Nanobody designs against a NIPSNAP domain-containing protein

The target was a NIPSNAP domain-containing protein from a Chloroflexota bacterium.

Target sequence: MIWTLAAWAGWRSSQVEAAEGLNMVRHRMHVVAEMGKYREAMAWISEMNAASRKLGLPEATAWSPISGEFNYIILETEYEDLASFDASQNKFQSDPQAMAVFRRGIDWGSHSHWPKDEVLISAPTIA

Starting nanobody, numbered sequentially along the chain: QVQLVESGGGLVQAGDSLRLSCAASGRTALIYAVAWFRQAPGKEREFVAAIRWFYGIPYYADSVRGRFTISKDNAKNTVNLRMNSLKSEDTAIYYCAAMTYRNQGDPPAAGNYDYWGQGTQVTVSS

The predicted pose of the binder on its target:
């Protein structure tokens, strides 16, 4: 799988400060499977979700664009707040089995192979 | 707010190895990547290596590829730079820097890094 940085996070620091500890957080990861590797990418996503489930962590929802680039998958995971997001990342990163699954998905990368991801915070509405 | 503290600098001889550490604290969930930069006297600040905070994927400057290894200790929220086969031209103050999700961008571009440590001196003698 070749990782592509497809989107730039437009998130501003003032929004982060206002939302910390009070708003839902959504982590979004962009997955670009090599041509002919879509089934393998979906299997890997299932393995990633199984790893999260074993750790008691939220599972990702996979989205496939109706238009645009072939073999493009968006993974979204929701968390109650930034603290929960941080704790979940630390728990996942500290588990050797989970990280081994994750690394299988990134071993396909080459030069600009840092996966693009974004952290979104629910915006407050005016009452 | 992220705080970064470097350690591990010192005086070594050419050919030796040295390990630098960068301890991150504060709101580390905001960290997208951590990098090492260096600056020798009278020279511009130079990118050395970066690592994606969550994924552990490294990126190296050509001048250090194959000699230096960047890694992350997830339990300690620490990024390490293992420097092997040191040369006199590696003498510099080494700075740890953090890029947040807000400023995601090219790893060598120092302007993308919002938080910086105070630096640690590495001196390589002949």
């Amino acid at each position: 799988m070749i990782w592509t940085l497809a989107a730039w996070a437009g998130w501003r620091s003032s929004q982060v400060e206002a939302a910390e500890g009070l708003n839902m957080v959504r982590h979004r990861m962009h997955v670009v499977a090599e041509m002919g590797k879509y089934r393998e990418a979906m299997a890997w996503i299932s393995e990633m979700n199984a790893a999260s489930r074993k750790l008691g962590l939220p599972e990702a929802t996979a989205w496939s664009p109706i238009s645009g680039e072939f073999n493009y998958i968006i993974l979204e995971t929701e968390y109650e707040d930034l603290a929960s997001f941080d704790a979940s990342q630390n728990k996942f990163q500290s588990d050797p089995q989970a990280m081994a699954v994750f690394r299988r998905g990134i071993d396909w990368g080459s030069h600009s192979h840092w996966p693009k991801d974004e952290v979104l915070i629910s915006a407050p509405t005016i009452a | 707010q992220v705080q970064l503290v470097e350690s591990g600098g010192g005086l070594v001889q050419a050919g030796d190895s040295l390990r630098l550490s960068c301890a991150a604290s504060g709101r580390t969930a905001l960290i997208y990547a951590v990098a090492w930069f260096r600056q020798a006297p009278g020279k511009e600040r130079e990118f050395v290596a970066a690592i994606r905070w969550f994924y552990g994927i490294p990126y190296y400057a050509d001048s250090v590829r194959g000699r230096f290894t960047i890694s992350k200790d997830n339990a300690k929220n620490t990024v390490n730079l293992r420097m092997n086969s040191l040369k006199s031209e590696d003498t510099a103050i080494y700075y740890c820097a953090a890029m947040t999700y807000r400023n995601q961008g090219d790893p060598p571009a120092a302007g993308n890094y919002d938080y910086w440590g105070q630096g640690t001196q590495v001196t390589v003698s002949s």

All structures and outcomes described here came from computational predictions of the interface, not from measurements.

In the Y59W/P107E variant, the predicted bond with the target was about as strong as in the starting design, which stayed the running best. Binder Y59 and P107 had rested against target W114, whereas W59 only grazed target S112, and E107 grazed S112 and H113. Binder Y32 and A33 also left W114, while binder R52 gained a hydrogen bond to the backbone of target P115, which may have offset the lost packing.

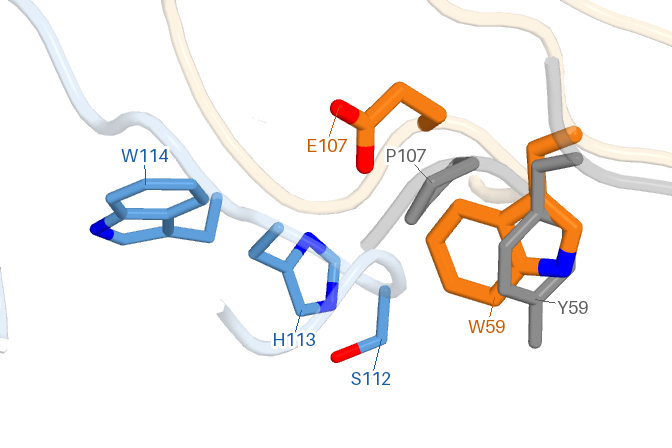
Y59W/P107E beside target S112, H113 and W114, with old side chains in gray, new ones in orange and target residues in blue. The close-ups each come from a single predicted structure, whose polar contacts are dashed; some don't hold up in repeat predictions, and the text doesn't count them.

When edited by Y55R, the binder was predicted to bind more strongly, and this design became the running best. Y55 had lain against target M29, F102 and P115. R55 packed along target F92, M99 and F102, hydrogen-bonded to Q89, and made a backbone hydrogen bond with Q93. Arginine probably suited this site because its long aliphatic stem could cover hydrophobic residues while its tip found a polar partner. Binder F54 also gained contact with target H27 and M29, and binder R52 bonded to the target's P115 backbone.

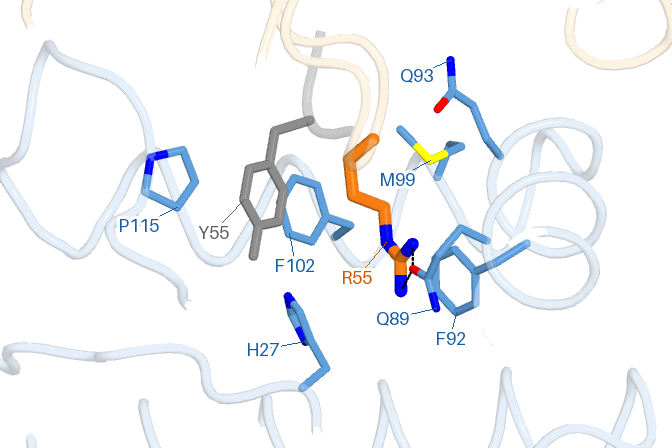
Y55R with target Q89, F92, Q93, M99 and F102.

As a result of I51A/F54Y/P58T, predicted affinity increased, and all three changes were carried forward. F54 had touched target H27, M29, Q89 and F102; Y54 lay against the target helix at F85, D86 and Q89 and hydrogen-bonded to D86. Binder positions 51 and 58 only brushed target W114, before and after. Binder I57 lost a backbone hydrogen bond with W114, and binder Y101 lost its hold on target D117. The new hydroxyl was a plausible source of the gain, but this design did not separate the changes.

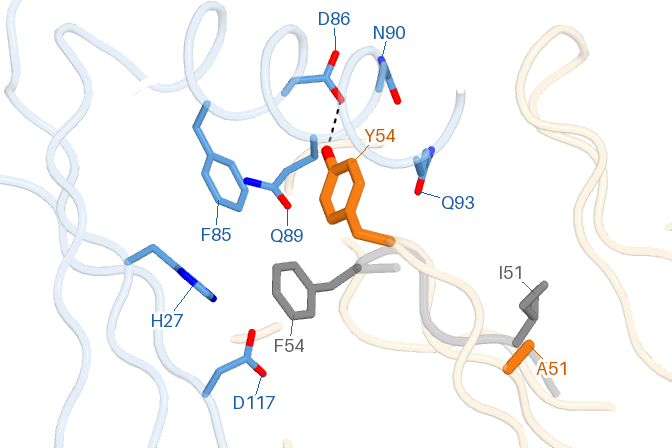
F54Y and I51A, with target F85, D86 and Q89 among the residues drawn.

In the Y59K variant, the modelled bond was about as strong as in the running best, and the change was not kept. Lysine lay against target W114 as tyrosine had, suggesting that this contact did not need a ring. Binder Y32 gained a hydrogen bond to the target's P115 backbone and binder Y101 regained contact with target D117, without a net benefit.

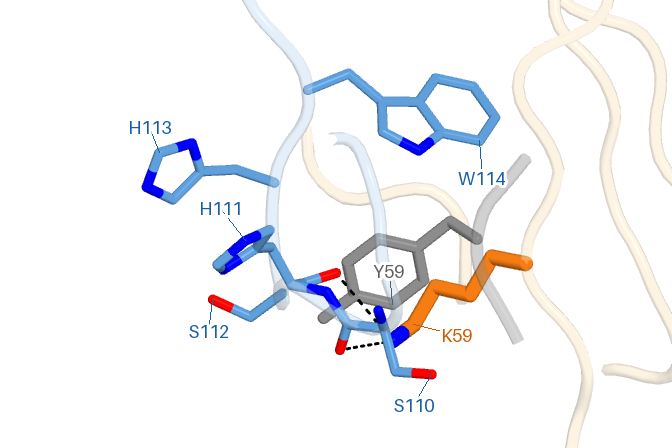
Y59K beside target residues S110 to W114.

With Y54F, the binder was expected to bind far less strongly, so Y54 stayed. The change removed only the hydroxyl that had bonded to target D86, and the variant could not be placed reliably on the target. This suggested that the bond was an important anchor, at least alongside binder A51 and T58, since earlier designs had managed with phenylalanine.

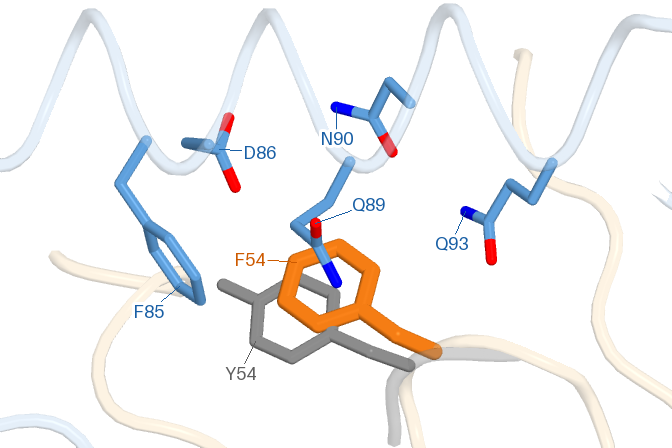
Y54F with target F85, D86, Q89, N90 and Q93.

As a result of A33E/R52K, computed affinity decreased, and the pair was dropped. K52 preserved arginine's salt bridge with target D117 and its hydrogen bond to the P115 backbone. However, E33 found no stable partner, and target W114 lost its packing with binder positions 32, 33, 52 and 107. A carboxylate may have fitted poorly where alanine had met the indole ring, although neither change was tested alone.

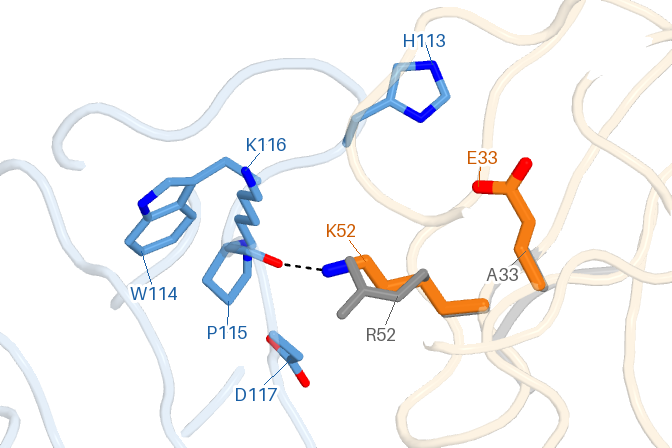
R52K and A33E beside target residues H113 to D117.

In the R52K/Y101W variant, the predicted bond was stronger than in the running best, which it replaced. Y101 had touched only target V119, whereas the larger W101 spread over H27, F85, D117, E118 and V119. K52 kept all of arginine's contacts, this time including target W114. Binder Y32 gained a hydrogen bond to target D117, and binder Q104 settled against target E118. The broader ring seemed the likelier contributor, though the changes came together. Lysine's fit here also pointed toward A33E as the trouble in the previous design.

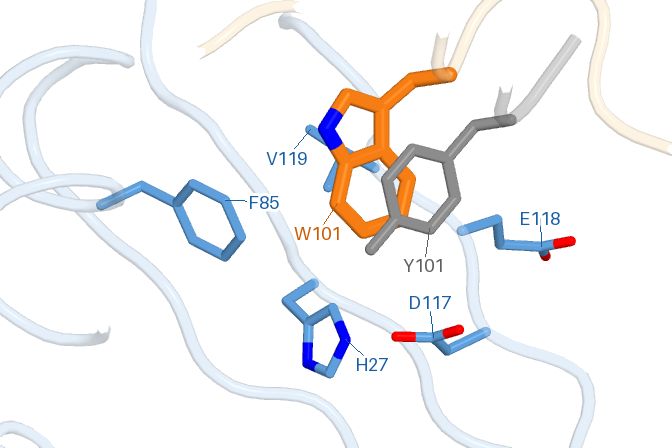
Y101W with target H27, F85, D117, E118 and V119.

Once edited by A50L/W101Y/P107M, the binder was predicted to bind far less strongly, and the changes were discarded. Y101 did not reach target H27 or F85. M107 still met target W114, but L50 lost alanine's contact with it, and binder Y32 and A33 came away too. Both the smaller ring at 101 and crowding around W114 could have contributed.

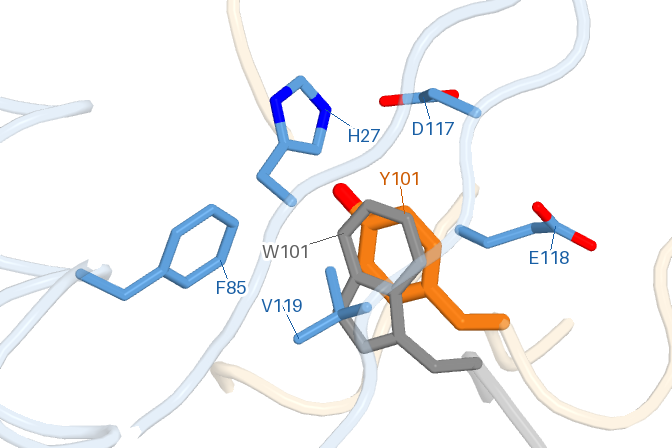
W101Y with target H27, F85 and D117 to V119.

As a result of R102W/G105I, modelled affinity fell sharply, and neither change was kept. Binder R102 had sat near the like charge of target R12, and binder G105 had only skimmed target W114. The variant had no reliable placement, so its contacts could not explain the loss. Two bulky hydrophobic residues, one replacing a flexible glycine, may have distorted the binder's CDR3 loop.

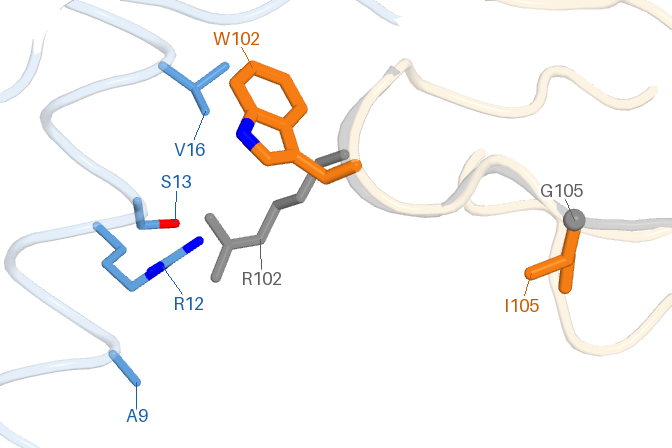
R102W/G105I laid onto the earlier design's pose, with target A9, R12, S13 and V16.

In the R55M/Q104N variant, the computed bond was about as strong as in the running best, which was retained. M55 lost the hydrogen bond to target Q89 but kept the packing against F92, M99 and F102 and the backbone bond with Q93. N104 still bonded to the backbone of target D117 but no longer touched E118. This suggested that a long, flexible chain at binder position 55 mattered more than its charge.

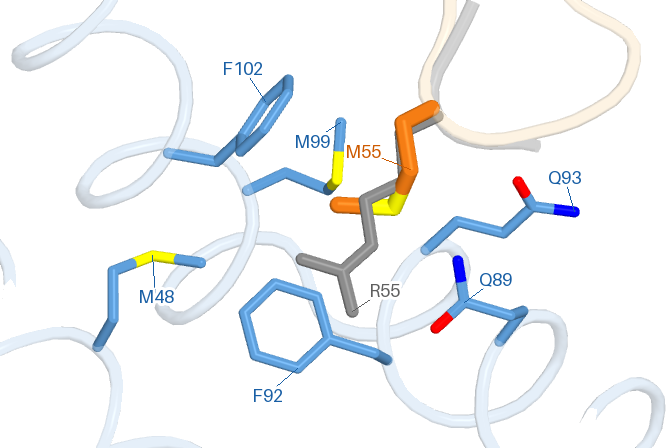
R55M with target Q89, F92, Q93, M99 and F102.

With R27K/R55Q/I57S, the binder was expected to bind much less strongly, and the set was dropped. K27 kept the salt bridge with target E20 but lost arginine's packing on E17 and E20. Q55 left target Q89, F92, Q93 and M99, lying instead against M29 and F102 and bonding to D117. S57 touched only target W114, giving up isoleucine's contacts with F102, I106 and P115. Uncovering this hydrophobic surface was a likely cost, though no single change could be blamed.

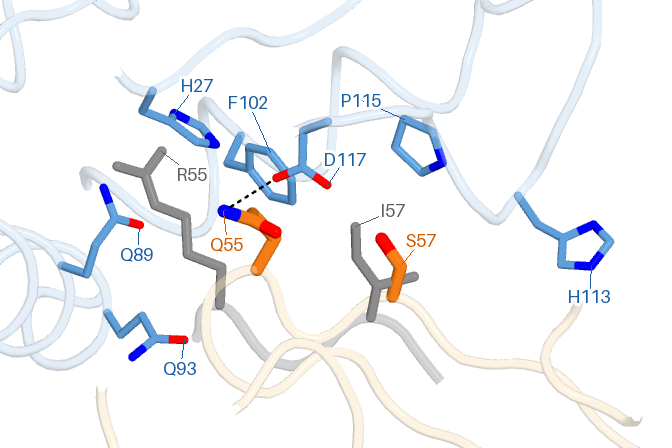
R55Q and I57S with target Q89, Q93, F102, P115 and D117.

As a result of L30I/R55V/W101F, predicted affinity dropped steeply, and the running best stood. L30 had only brushed target E20 and L82, whereas binder R55 and W101 had each covered a broad patch. No dependable arrangement emerged for the variant, so the idea that valine and phenylalanine were too small for those patches remained an inference.

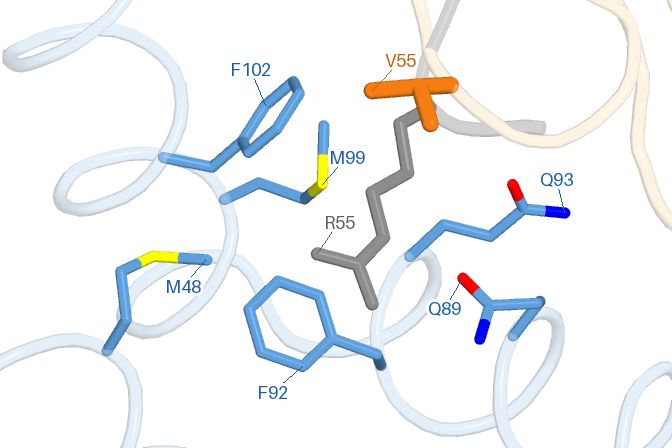
R55V laid onto the earlier design's pose, with target Q89, F92, M99 and F102.

In the Y32K variant, the modelled bond was stronger than in the running best, and K32 was carried forward. Y32 had packed against and hydrogen-bonded to target W114 and D117. K32 bonded only to the D117 backbone, while binder Q104 lost its own bond there. These sparser contacts did not explain the gain, though a positive charge may have suited the acidic D117 and E118 of the target.

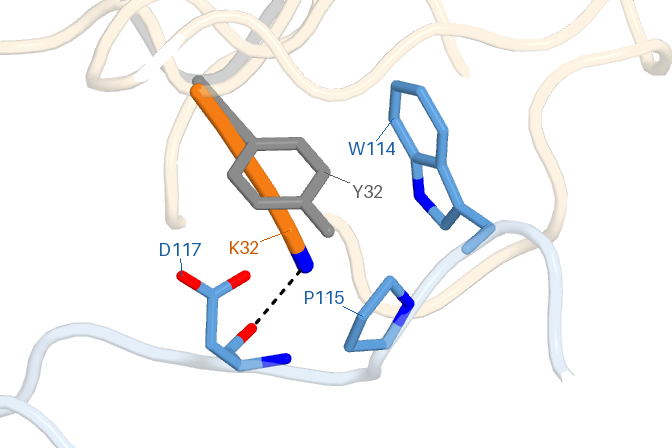
Y32K with target W114, P115 and D117.

When edited by I57L, the binder was predicted to bind about as strongly, and I57 was retained. Leucine covered target F102, I106 and P115 just as isoleucine had, so this patch appeared to accept either branching pattern in a hydrophobic side chain of that size.

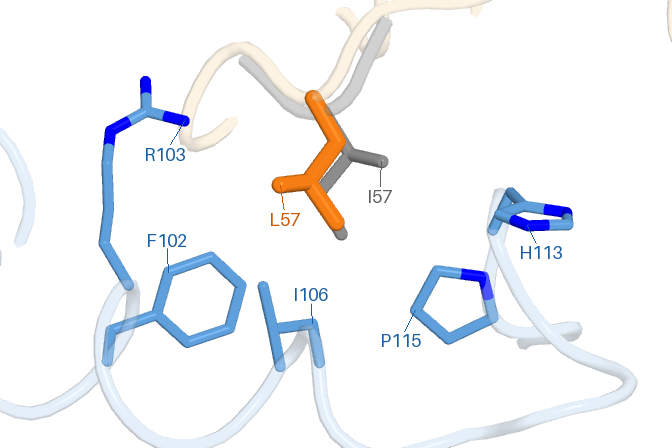
I57L with target F102, I106 and P115.

With R27F, computed affinity held, and the change was not adopted. The binder traded a salt bridge with target E20 for packing against target A19 and L82. The two kinds of contact seemed to be of similar worth here.

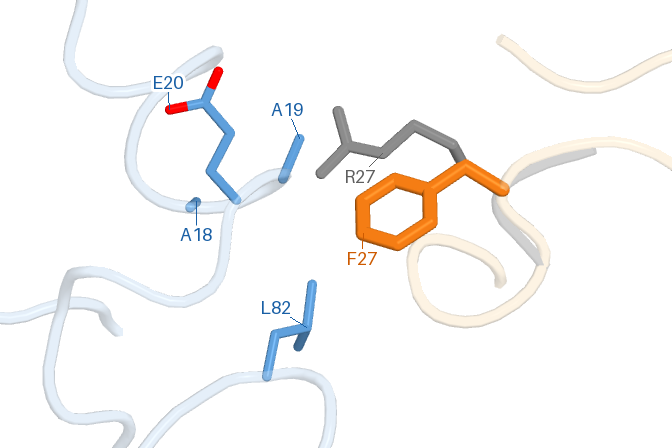
R27F with target A18, A19, E20 and L82.

In the A29I/L30K/A33R variant, the predicted bond was far weaker than in the running best, and the changes were discarded. I29 kept alanine's contacts with target L82 and D86, while K30 lost leucine's marginal touch on L82. R33 left target W114 and only grazed P115. Binder A50 and K52 also came off W114, and K52 lost its bond to the P115 backbone. As with A33E, a large charged residue at 33 may have disrupted the seat for W114, though again it was not tested alone.

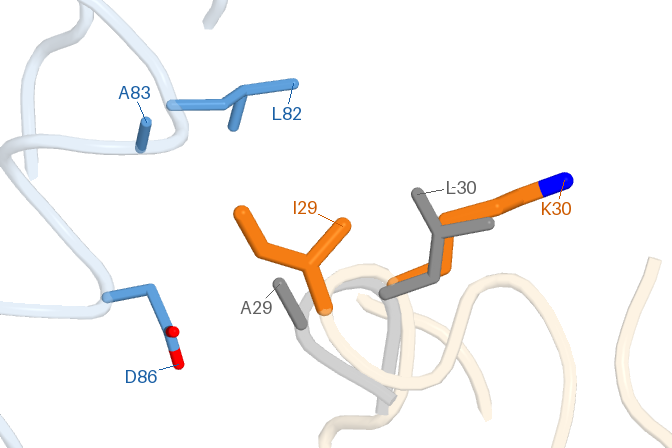
A29I and L30K with target L82, A83 and D86.

After W101S, the binder was expected to bind less strongly, so W101 stayed. Tryptophan had covered target F85, D117, E118 and V119, whereas serine scarcely reached V119. This single change supported the value of a broad ring over that target strand.

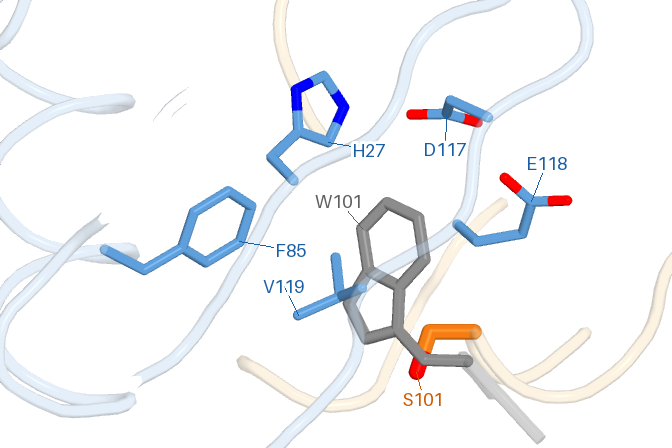
W101S with target F85, D117, E118 and V119.

As a result of Y54F/R55Y/W101Y, modelled affinity decreased greatly, and these returns to the starting residues were not kept. F54 touched target H27 and Q89, losing F85 and the bond to D86. Of arginine's partners, Y55 kept only target F102. Y101 met target F85 and V119 and bonded to D117 but lost E118, and binder I57 slipped off target I106. The loss agreed with the earlier results at these positions, though it could not be divided among them.

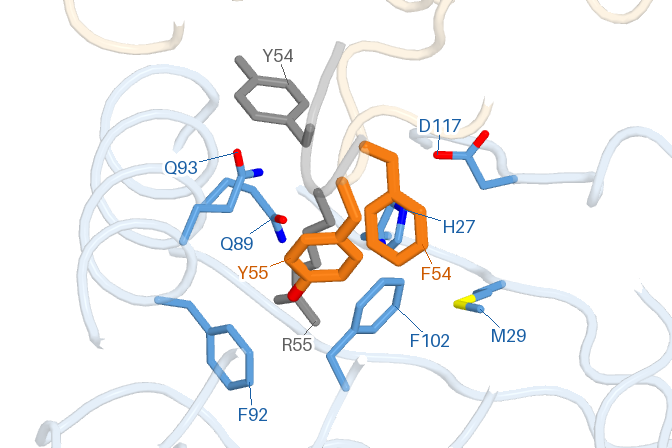
R55Y and Y54F with target H27, Q89, F92, Q93 and F102.

The best design overall carried Y32K/I51A/R52K/F54Y/Y55R/P58T/Y101W. It had a confidently modelled interface and was predicted to bind far more strongly than the starting nanobody.

Final sequence: QVQLVESGGGLVQAGDSLRLSCAASGRTALIKAVAWFRQAPGKEREFVAAAKWYRGITYYADSVRGRFTISKDNAKNTVNLRMNSLKSEDTAIYYCAAMTWRNQGDPPAAGNYDYWGQGTQVTVSS

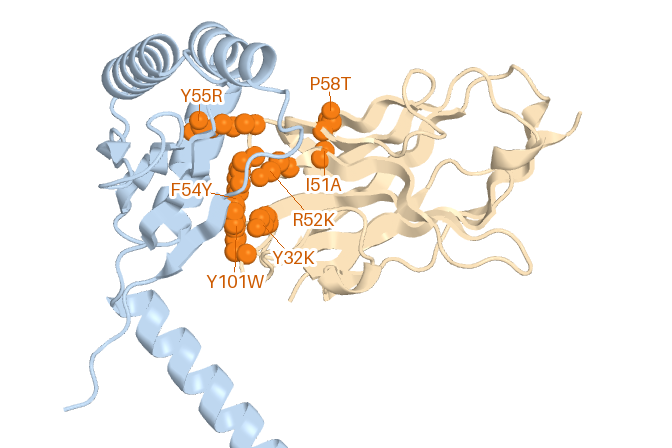
The whole final complex, with the target in pale blue, the binder in pale orange and the side chains that differ from the start as orange spheres.

The predictions favored a binder that held the target's helices with CDR2 and its D117 to V119 strand with CDR3. At binder position 54 they favored tyrosine, bonded to target D86. At 55 they favored a long chain, arginine or apparently methionine, across target F92, M99 and F102, with isoleucine or leucine at binder 57 covering target F102, I106 and P115. Tryptophan was preferred at binder 101, spanning target F85 and the strand. Near target D117, they favored lysine at binder 32 and accepted lysine or arginine at binder 52.

Binder positions 27 and 59 tolerated quite different side chains. The predictions argued against removing the hydroxyl at binder 54 or shrinking the ring at 101. On the weaker evidence of combined changes, they also disfavored shorter side chains at binder 55 and 57, bulky hydrophobic residues at 102 and 105, and large or charged replacements for the alanines at 33 and 50, which seemed to leave room for target W114.